# Fitting a helical minibinder to a PemK/MazF toxin

How does a small protein grip a surface where greasy side chains lie among charges and exposed backbone? Covering a hydrophobic group is favorable, but any polar group covered along with it gives up its water and needs a new partner. That is the problem posed by our target, a PemK/MazF family toxin from a type II toxin-antitoxin system of Bacillaceae.

Here is the target: MKKLTLADRLEGNLFNMSFDEQTKKQAFEKVDRGDIVLINFDPQSGKEITGNRYAVVLSPNLFNANTGFVSLCPITNTKRGFGYEVDIPEAEVAIQGKDKTFYLSGVILTHQLKNLDARSRRLKAVGHMPDEVIEDCIDRVSTYLS

And here is the starting binder, 72 residues long: QQEISEREARLYLAMYRALARQFGPQGEPVRTFRAFLEENFSGWDQYFRAAAAAAERLLRRRRRRRRRRRRS

In silico complex, binder last:
Amino acid sequence: MKKLTLADRLEGNLFNMSFDEQTKKQAFEKVDRGDIVLINFDPQSGKEITGNRYAVVLSPNLFNANTGFVSLCPITNTKRGFGYEVDIPEAEVAIQGKDKTFYLSGVILTHQLKNLDARSRRLKAVGHMPDEVIEDCIDRVSTYLS
Amino acid sequence: QQEISEREARLYLAMYRALARQFGPQGEPVRTFRAFLEENFSGWDQYFRAAAAAAERLLRRRRRRRRRRRRS
């Protein structure tokens, strides 16, 4: 193995990579259950969620880091009242936006659990969902997807 | 290896089914997922079989209920 100085690694690997690529790699390797991520769901077809969306991660870090996949449920502002929707508690979930933090609102769509290859996608961790909300999501996913 | 709780096993079954739908039951992501479970959790194979059997019994009860409604 070639021995590199700290400065060499910072200049050679990190500075040669785009910031988006570095962000994807770091978030992928550190993302854990309960993390709220901004991730691109494209390409998709039909009635599936598309584009850049907030989502909550249900898969644990051990799985994510070892497989390169993340299991997550998309978040939407459109509440329809279905039984698979989990409410995000108002004014309790802070996330890091582009220039500022703000409170996330809406519902988690537990019927739309997706397994996405995080190695090939833009993924940015922006916050963390309360444990009781995550437990509710797991219970709903376990009930009707089993 | 860690013991797997019932909640964790049910979540991983839901993830497995989603992967199998997306990539096919013999697809590489599905095999990688199973290998991860087998390598990291004890008792996974027993729980997986028990959960699958419970799901089969539920589906059979739903089909019998539909048939009884049609007869009545």
């Amino acid at each position: 193995m070639k021995k590199l100085t700290l400065a060499d690694r910072l200049e050679g690997n990190l500075f040669n990579m785009s910031f988006d690529e570095q962000t994807k790699k770091q978030a992928f390797e550190k993302v854990d259950r309960g993390d709220i991520v901004l991730i691109n769901f494209d390409p998709q077809s039909g009635k599936e969620i598309t584009g850049n969306r907030y989502a909550v991660v249900l898969s644990p870090n051990l799985f994510n880091a070892n497989t390169g996949f993340v299991s997550l449920c998309p978040i939407t502002n459109t509440k329809r009242g279905f039984g698979y929707e989990v409410d995000i508690p108002e004014a309790e979930v802070a996330i890091q936006g582009k220039d500022k933090t703000f409170y996330l609102s809406g519902v988690i769509l537990t019927h739309q659990l997706k397994n996405l290859d995080a190695r090939s996608r833009r993924l940015k961790a922006v916050g963390h969902m309360p444990d009781e909300v995550i437990e509710d999501c797991i219970d709903r996913v376990s009930t009707y997807l089993s | 290896q860690q013991e797997i709780s019932e909640r964790e096993a049910r979540l991983y079954l839901a993830m497995y089914r989603a992967l199998a739908r997306q990539f096919g039951p013999q697809g590489e992501p599905v095999r990688t997922f199973r290998a991860f479970l087998e390598e990291n959790f004890s008792g996974w194979d027993q729980y997986f079989r028990a959960a699958a059997a419970a799901a089969e019994r539920l589906l059979r009860r739903r089909r019998r209920r539909r048939r009884r409604r049609r007869r009545s």

Every structure here is computed, and every outcome is a prediction from those models, not a measurement. We build each variant from the working design, meaning the best so far. At first that is the starting binder, which cannot be placed on the target with confidence.

## The binder's first helix

Applied to the starting binder, E8K/R17A/Q22E is predicted to be detrimental to binding. These substitutions reverse, remove and add a charge along the first helix. Neither design has a reliable placement, so contacts cannot explain the loss.

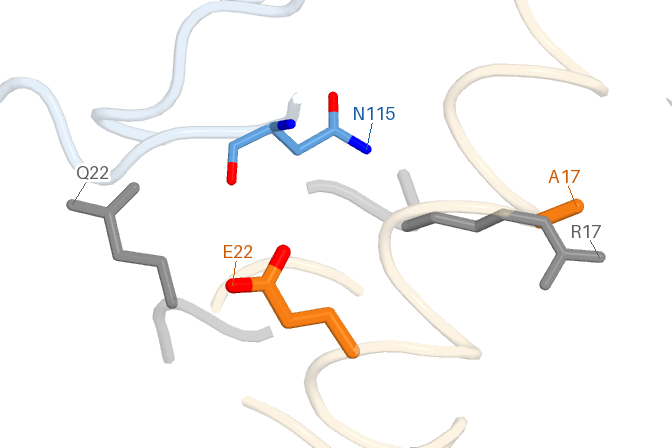
R17A and Q22E near target N115, with the old binder laid onto the new pose; old side chains are gray, new ones orange and target residues blue. Here and below, any dashes link polar atoms that lie close in one sampled model; some don't hold up in repeat predictions, and the text doesn't count them.

The M15V/R17F/Q22S variant, also built from the start, is the weaker binder in the prediction. It shortens two side chains on the same helix and trades an arginine for an aromatic ring. Again, we have no trustworthy contacts to interpret.

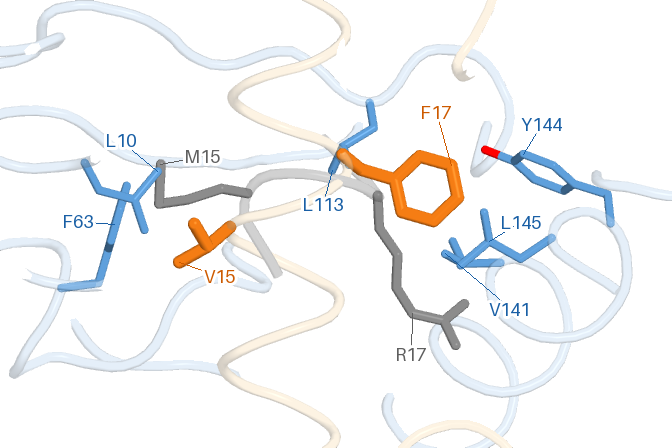
M15V and R17F with target F63, L113, V141 and L145, the old binder superimposed on the new pose.

With Y16F/R17E/Q26D in place, predicted binding is about the same as before. The first helix loses a hydroxyl and has a charge reversed, and the following loop gains an acid. The placement remains uncertain, and we keep the starting binder.

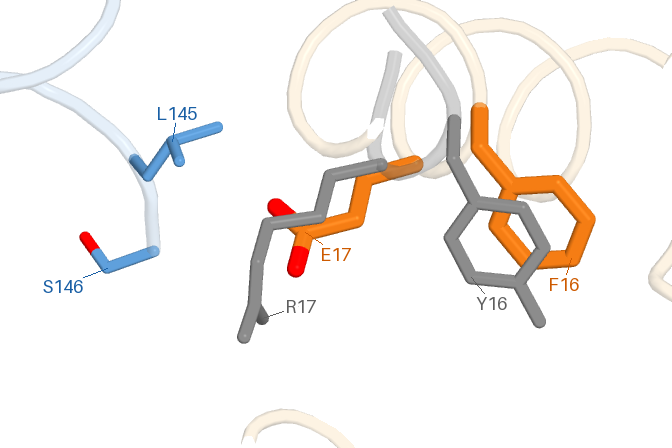
R17E and Y16F with target L145 and S146.

Applied to that binder, L11F/D45P/R64E is predicted to be beneficial, and we now have a credible complex. F11, on the first helix, rests against target L58, S59, I138 and V141. P45 and E64, in the third helix, make no consistent contact with the target. An aromatic ring plausibly fills this largely hydrophobic patch better than leucine, although we cannot separate the three substitutions. All three enter the working design.

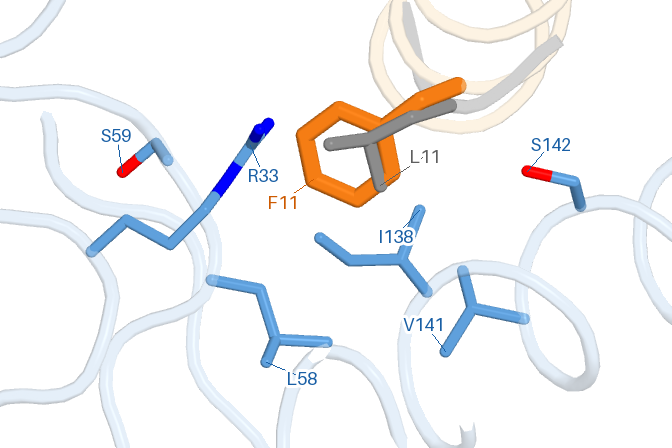
L11F among target L58, S59, I138 and V141.

The R7A/R10P/F33G variant of this new design is predicted to be a far weaker binder, with no dependable placement. Binder R7 gives up salt bridges to target E135 and D139. R10 only grazes target S142, but proline there may disrupt the first helix. In the second helix, glycine removes the ring that lies against target F63. Any of these could contribute.

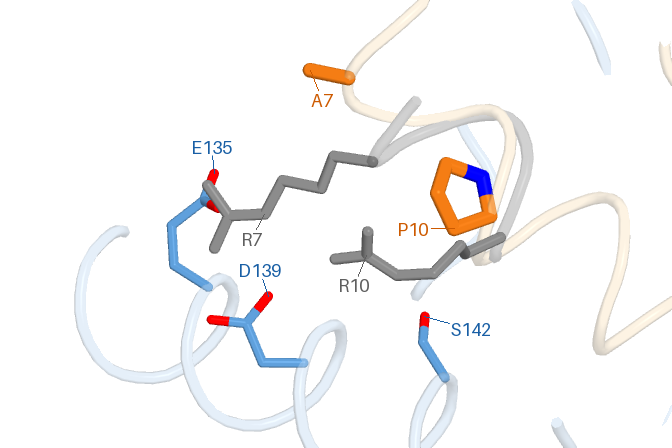
R7A and R10P near target E135, D139 and S142, the variant laid onto the earlier pose.

## Around the target's strands

With L19A alone, predicted binding is far stronger than for the working design. Leucine at this first-helix position presses against target N115, on a strand, whereas alanine hardly reaches it. Binder Q22 now meets target K114 and N115, and binder F33 meets target F69. Some packing is lost, between binder F11 and target S59 and between binder N40 and target L62.

Why would a smaller side chain help? A reasonable inference is that leucine holds its neighbors away from the strands, and trimming it lets them settle. We carry A19 forward.

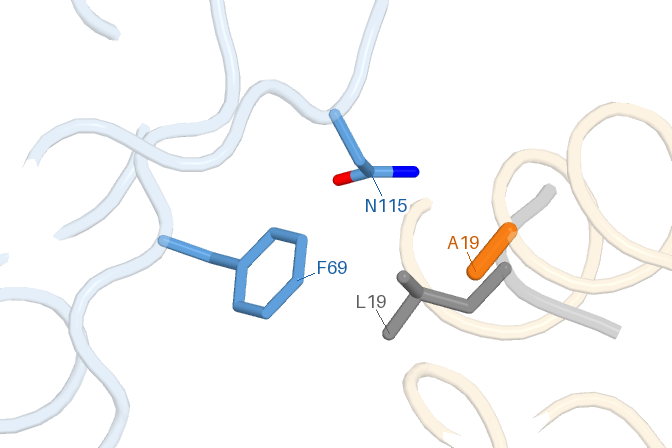
L19A with target F69 and N115.

Applied to this binder, A18N/N40I/A52G is predicted to be severely detrimental, and the complex becomes uncertain. Beforehand, binder A18 just brushes target L113 and N115, second-helix N40 brushes target L62, and third-helix A52 has no regular partner. Such light contacts explain little, though asparagine and glycine both support a helix less well than alanine.

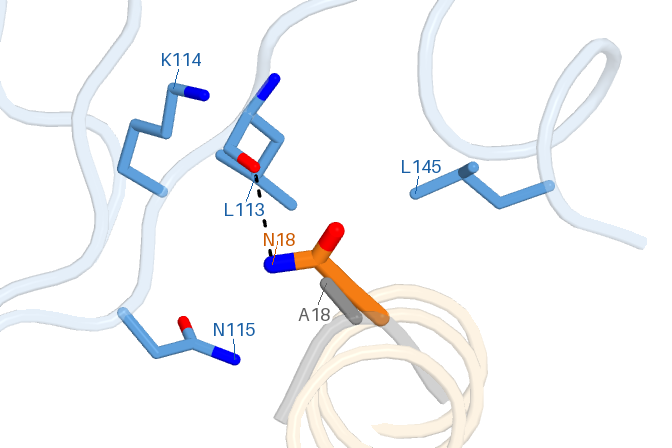
A18N with target L113, K114, N115 and L145.

The P29S/F33K/N40S variant is modelled as a much weaker binder and loses its defined placement. All three substitutions lie in the second helix, where P29 leans on target F69, F33 on target F63, F69 and N115, and N40 lightly on target L62. Serine and lysine probably make poor partners for those aromatic rings.

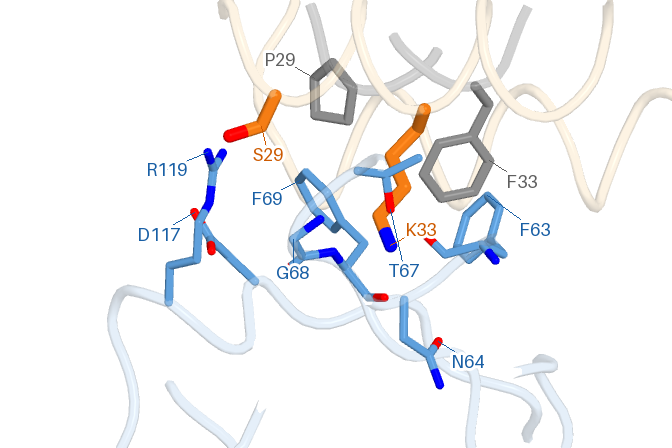
F33K and P29S near target F63, T67 and F69, the variant superimposed on the earlier pose.

With M15V/T32I/F33I in place, computed binding is stronger. Binder V15 gives up methionine's reach to target S59 and S71, but keeps the contact with target F63 and the hydrogen bond from its own backbone to target N115. I32 touches target T67, as threonine does, and I33 retains only target F63. Elsewhere, binder E28 gains a salt bridge to target R119, and binder F11 exchanges target V141 for S59. Compact, branched side chains may fit more comfortably here, and all three join the working design. Notice that M15V also appears in an earlier losing variant: a group's result is no verdict on each member.

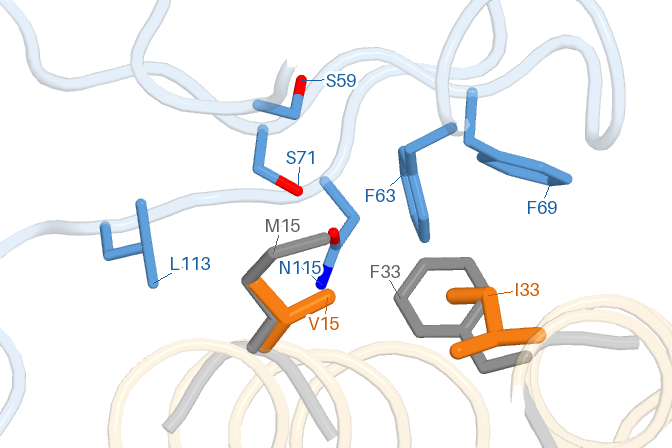
M15V and F33I with target S59, F63, F69, S71 and N115.

Applied next, A18Q/F23Y/A50M is predicted to benefit binding. On the first helix, Q18 turns a glancing contact with target L113 into packing and a hydrogen bond to its backbone. Y23 keeps the ring against target F69, adds contact with target N115 and bonds to that residue's backbone. Position 50, in the third helix, has no lasting target contact either way.

Binder F11 also regains target V141, and binder L13 and A14 reach target S146, while the E28 salt bridge disappears. Pairing with exposed backbone is a plausible source of the gain. This becomes the working design.

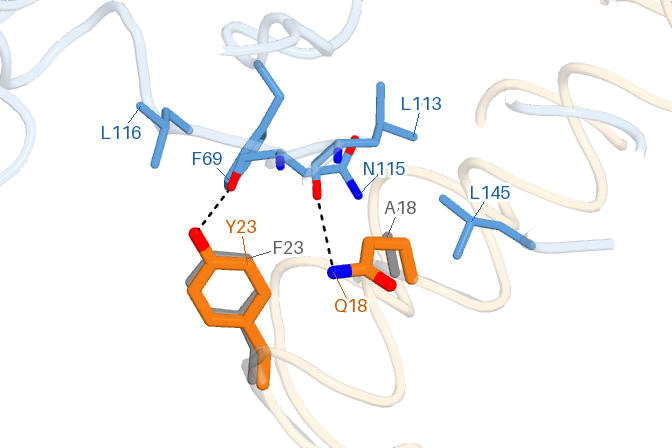
F23Y and A18Q with target F69, L113 and N115.

## The second helix and the target's C terminus

The E8A/R21Q/F36I variant is predicted to be the weaker binder by a wide margin. On the first helix, A8 loses the salt bridge to target R33, and Q21 loses the hydrogen bond to the backbone of target L145. On the second, F36 spans target L62, F63, N66 and T67, whereas isoleucine reaches only N66 and T67. Binder R7 also loses its bond to the backbone of target E135, and binder L13 and A14 leave target S146. Polar and hydrophobic losses may both matter.

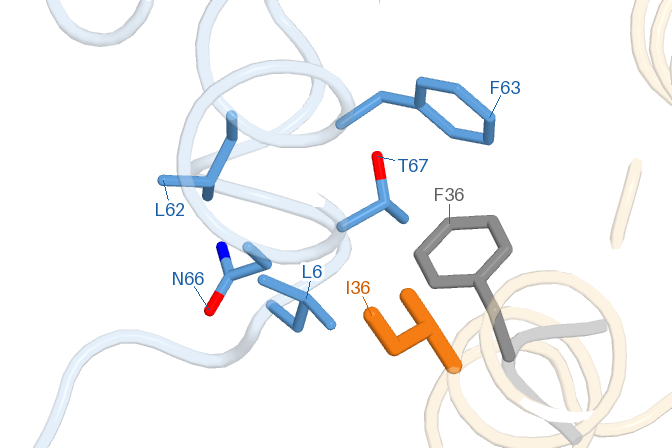
F36I with target L62, F63, N66 and T67.

With I4V/V30A/W44Q in place, binding is expected to be weaker. These positions, in the opening loop, second helix and third helix, have no persistent target contacts before or after, so direct contacts do not explain the result. Binder I33 gains target N115, while binder R21 loses its bond to target L145. Perhaps the smaller side chains alter the binder's internal packing.

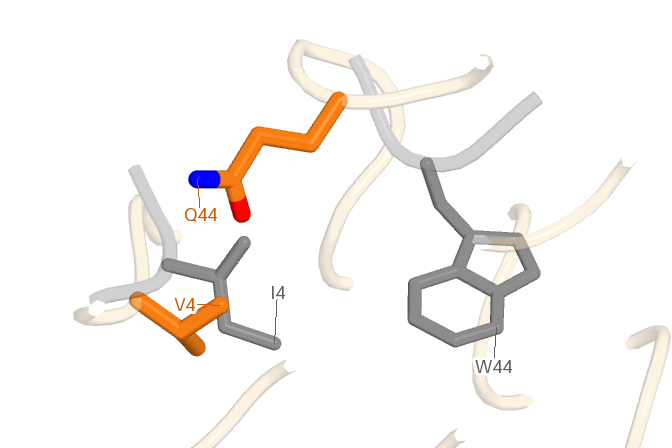
I4V and W44Q, with no target residue near enough to draw.

Applied to the working design, Y12F/I33V/F36M is predicted to hurt binding. First-helix F12 still meets target P60 and F63, and V33 still meets target F63. M36, however, keeps only target F63, surrendering L62, N66 and T67. Binder E28 and I32 gain target F69, and E28 pairs with target R119 again, but binder L13, V15 and R21 lose contacts with target S146, F63 and L145, respectively. A flexible methionine seems a poor replacement for a broad ring, though it is not tested alone.

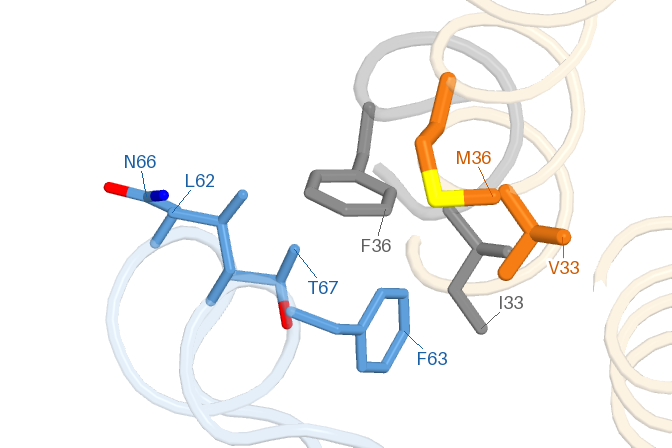
F36M and I33V with target L62, F63, N66 and T67.

## Along the face of the first helix

The E8W/V15H/I32A variant is computed to be a far weaker binder. W8 lies against target R33 and I138 but cannot form the salt bridge. H15 keeps target F63 and hydrogen-bonds to target S71 and N115, while A32 still touches target T67. Although binder E28 pairs with target R119, binder L13 and A14 lose target S146, and binder R21 loses target L145. New hydrogen bonds do not guarantee a gain, and the bulkier histidine may be shifting the helix.

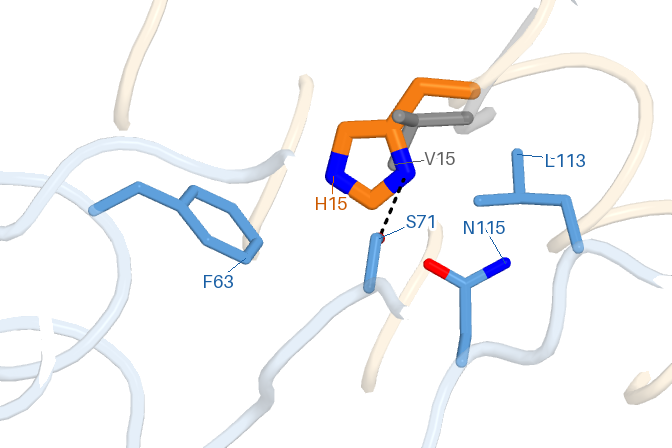
V15H with target F63, S71, L113 and N115.

With F11M/V15T/F41Y in place, modelled binding is weaker. M11 keeps target L58, I138 and V141 and exchanges target S59 for L113, but its backbone no longer bonds to target S142. T15 preserves valine's contacts, and loop residue 41 still only skims target L62. Binder A14 loses target V141. The cost may come from losing a rigid ring, or from putting threonine's hydroxyl near target F63.

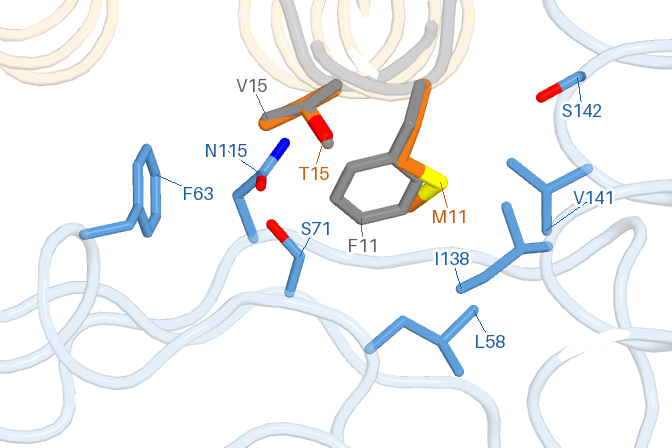
F11M and V15T with target L58, F63, N115, I138, V141 and S142.

Applied to the same design, F11I/A14I/I33Q is predicted to be highly detrimental, leaving no reliable complex. We can reason only from the old contacts. Isoleucine removes the F11 ring from its hydrophobic patch. Binder A14 nestles against target V141, L145 and S146, where extra bulk may not fit, and Q33 offers an amide where isoleucine meets target F63.

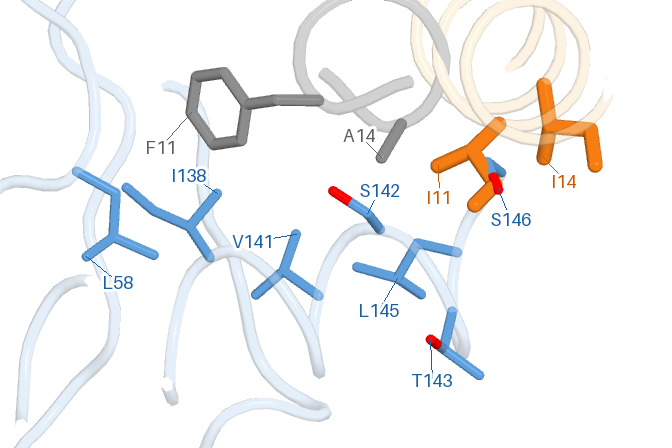
F11I and A14I near target L58, I138, V141, L145 and S146, the variant laid onto the earlier pose.

The E8K/F11Y/F36Y variant is predicted to bind far more weakly, and its position on the target is unresolved. Lysine puts a positive charge where glutamate pairs with target R33. The tyrosines add hydroxyls to rings that sit against target L58 and I138, and against target L62 and F63. Repulsion, crowding and the burial of polar groups are all possible causes.

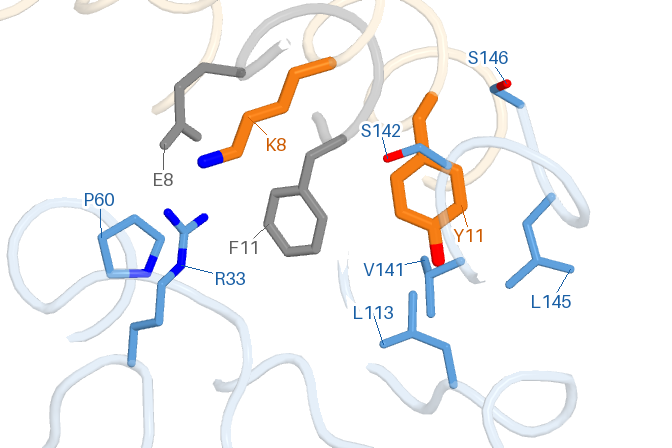
F11Y and E8K near target R33, P60, V141 and S142, the variant superimposed on the earlier pose.

With Y23F alone, predicted binding is about the same. Phenylalanine keeps target F69 but loses both the packing and the backbone hydrogen bond at target N115. So the hydroxyl appears dispensable, which points toward Q18 in the earlier A18Q/F23Y/A50M gain without proving it. The working design keeps Y23.

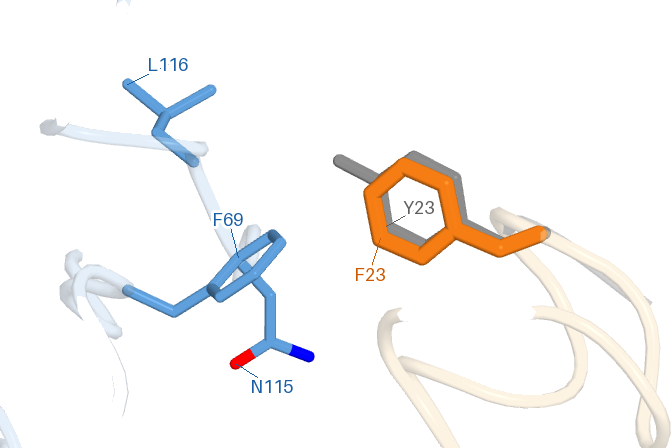
Y23F with target F69, N115 and L116.

## The whole interface

The best design overall carries L11F/M15V/A18Q/L19A/F23Y/T32I/F33I/D45P/A50M/R64E. Its modelled interface is confident, and it is predicted to bind far better than the start.

Here is its sequence: QQEISEREARFYLAVYRQAARQYGPQGEPVRIIRAFLEENFSGWPQYFRMAAAAAERLLRRRRERRRRRRRS

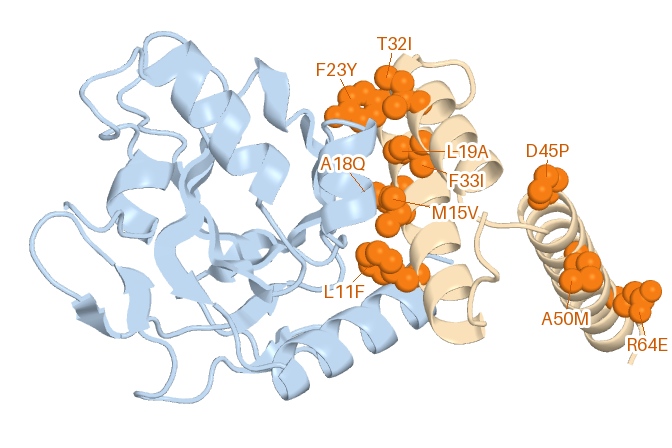
The final complex, with the target pale blue, the binder pale orange and side chains that differ from the start as orange spheres.

So what does this target want? The predictions favor a hydrophobic face spread over two helices. That means phenylalanine at binder position 11, against target L58, I138 and V141, and another at 36, across target L62, F63, N66 and T67. Compact V15 and I33 meet target F63, I32 meets target T67, and P29 and an aromatic ring at 23 cover target F69. They also favor a small side chain at 19, our clearest single lesson, and probably at 14.

Around that face, the favored design pairs binder R7 with target D139 and binder E8 with target R33. Binder R17, Q18, R21 and Q22 reach the target backbone at S146, L113, L145 and N115, respectively.

As for what to avoid, most of our evidence comes from grouped substitutions. With that caution, the predictions disfavor bulk at binder positions 14 and 19, polar side chains at 15 and 33, replacing the phenylalanines at 11 and 36, losing the charges at 7 and 8, and placing helix breakers in the middle of the binding face.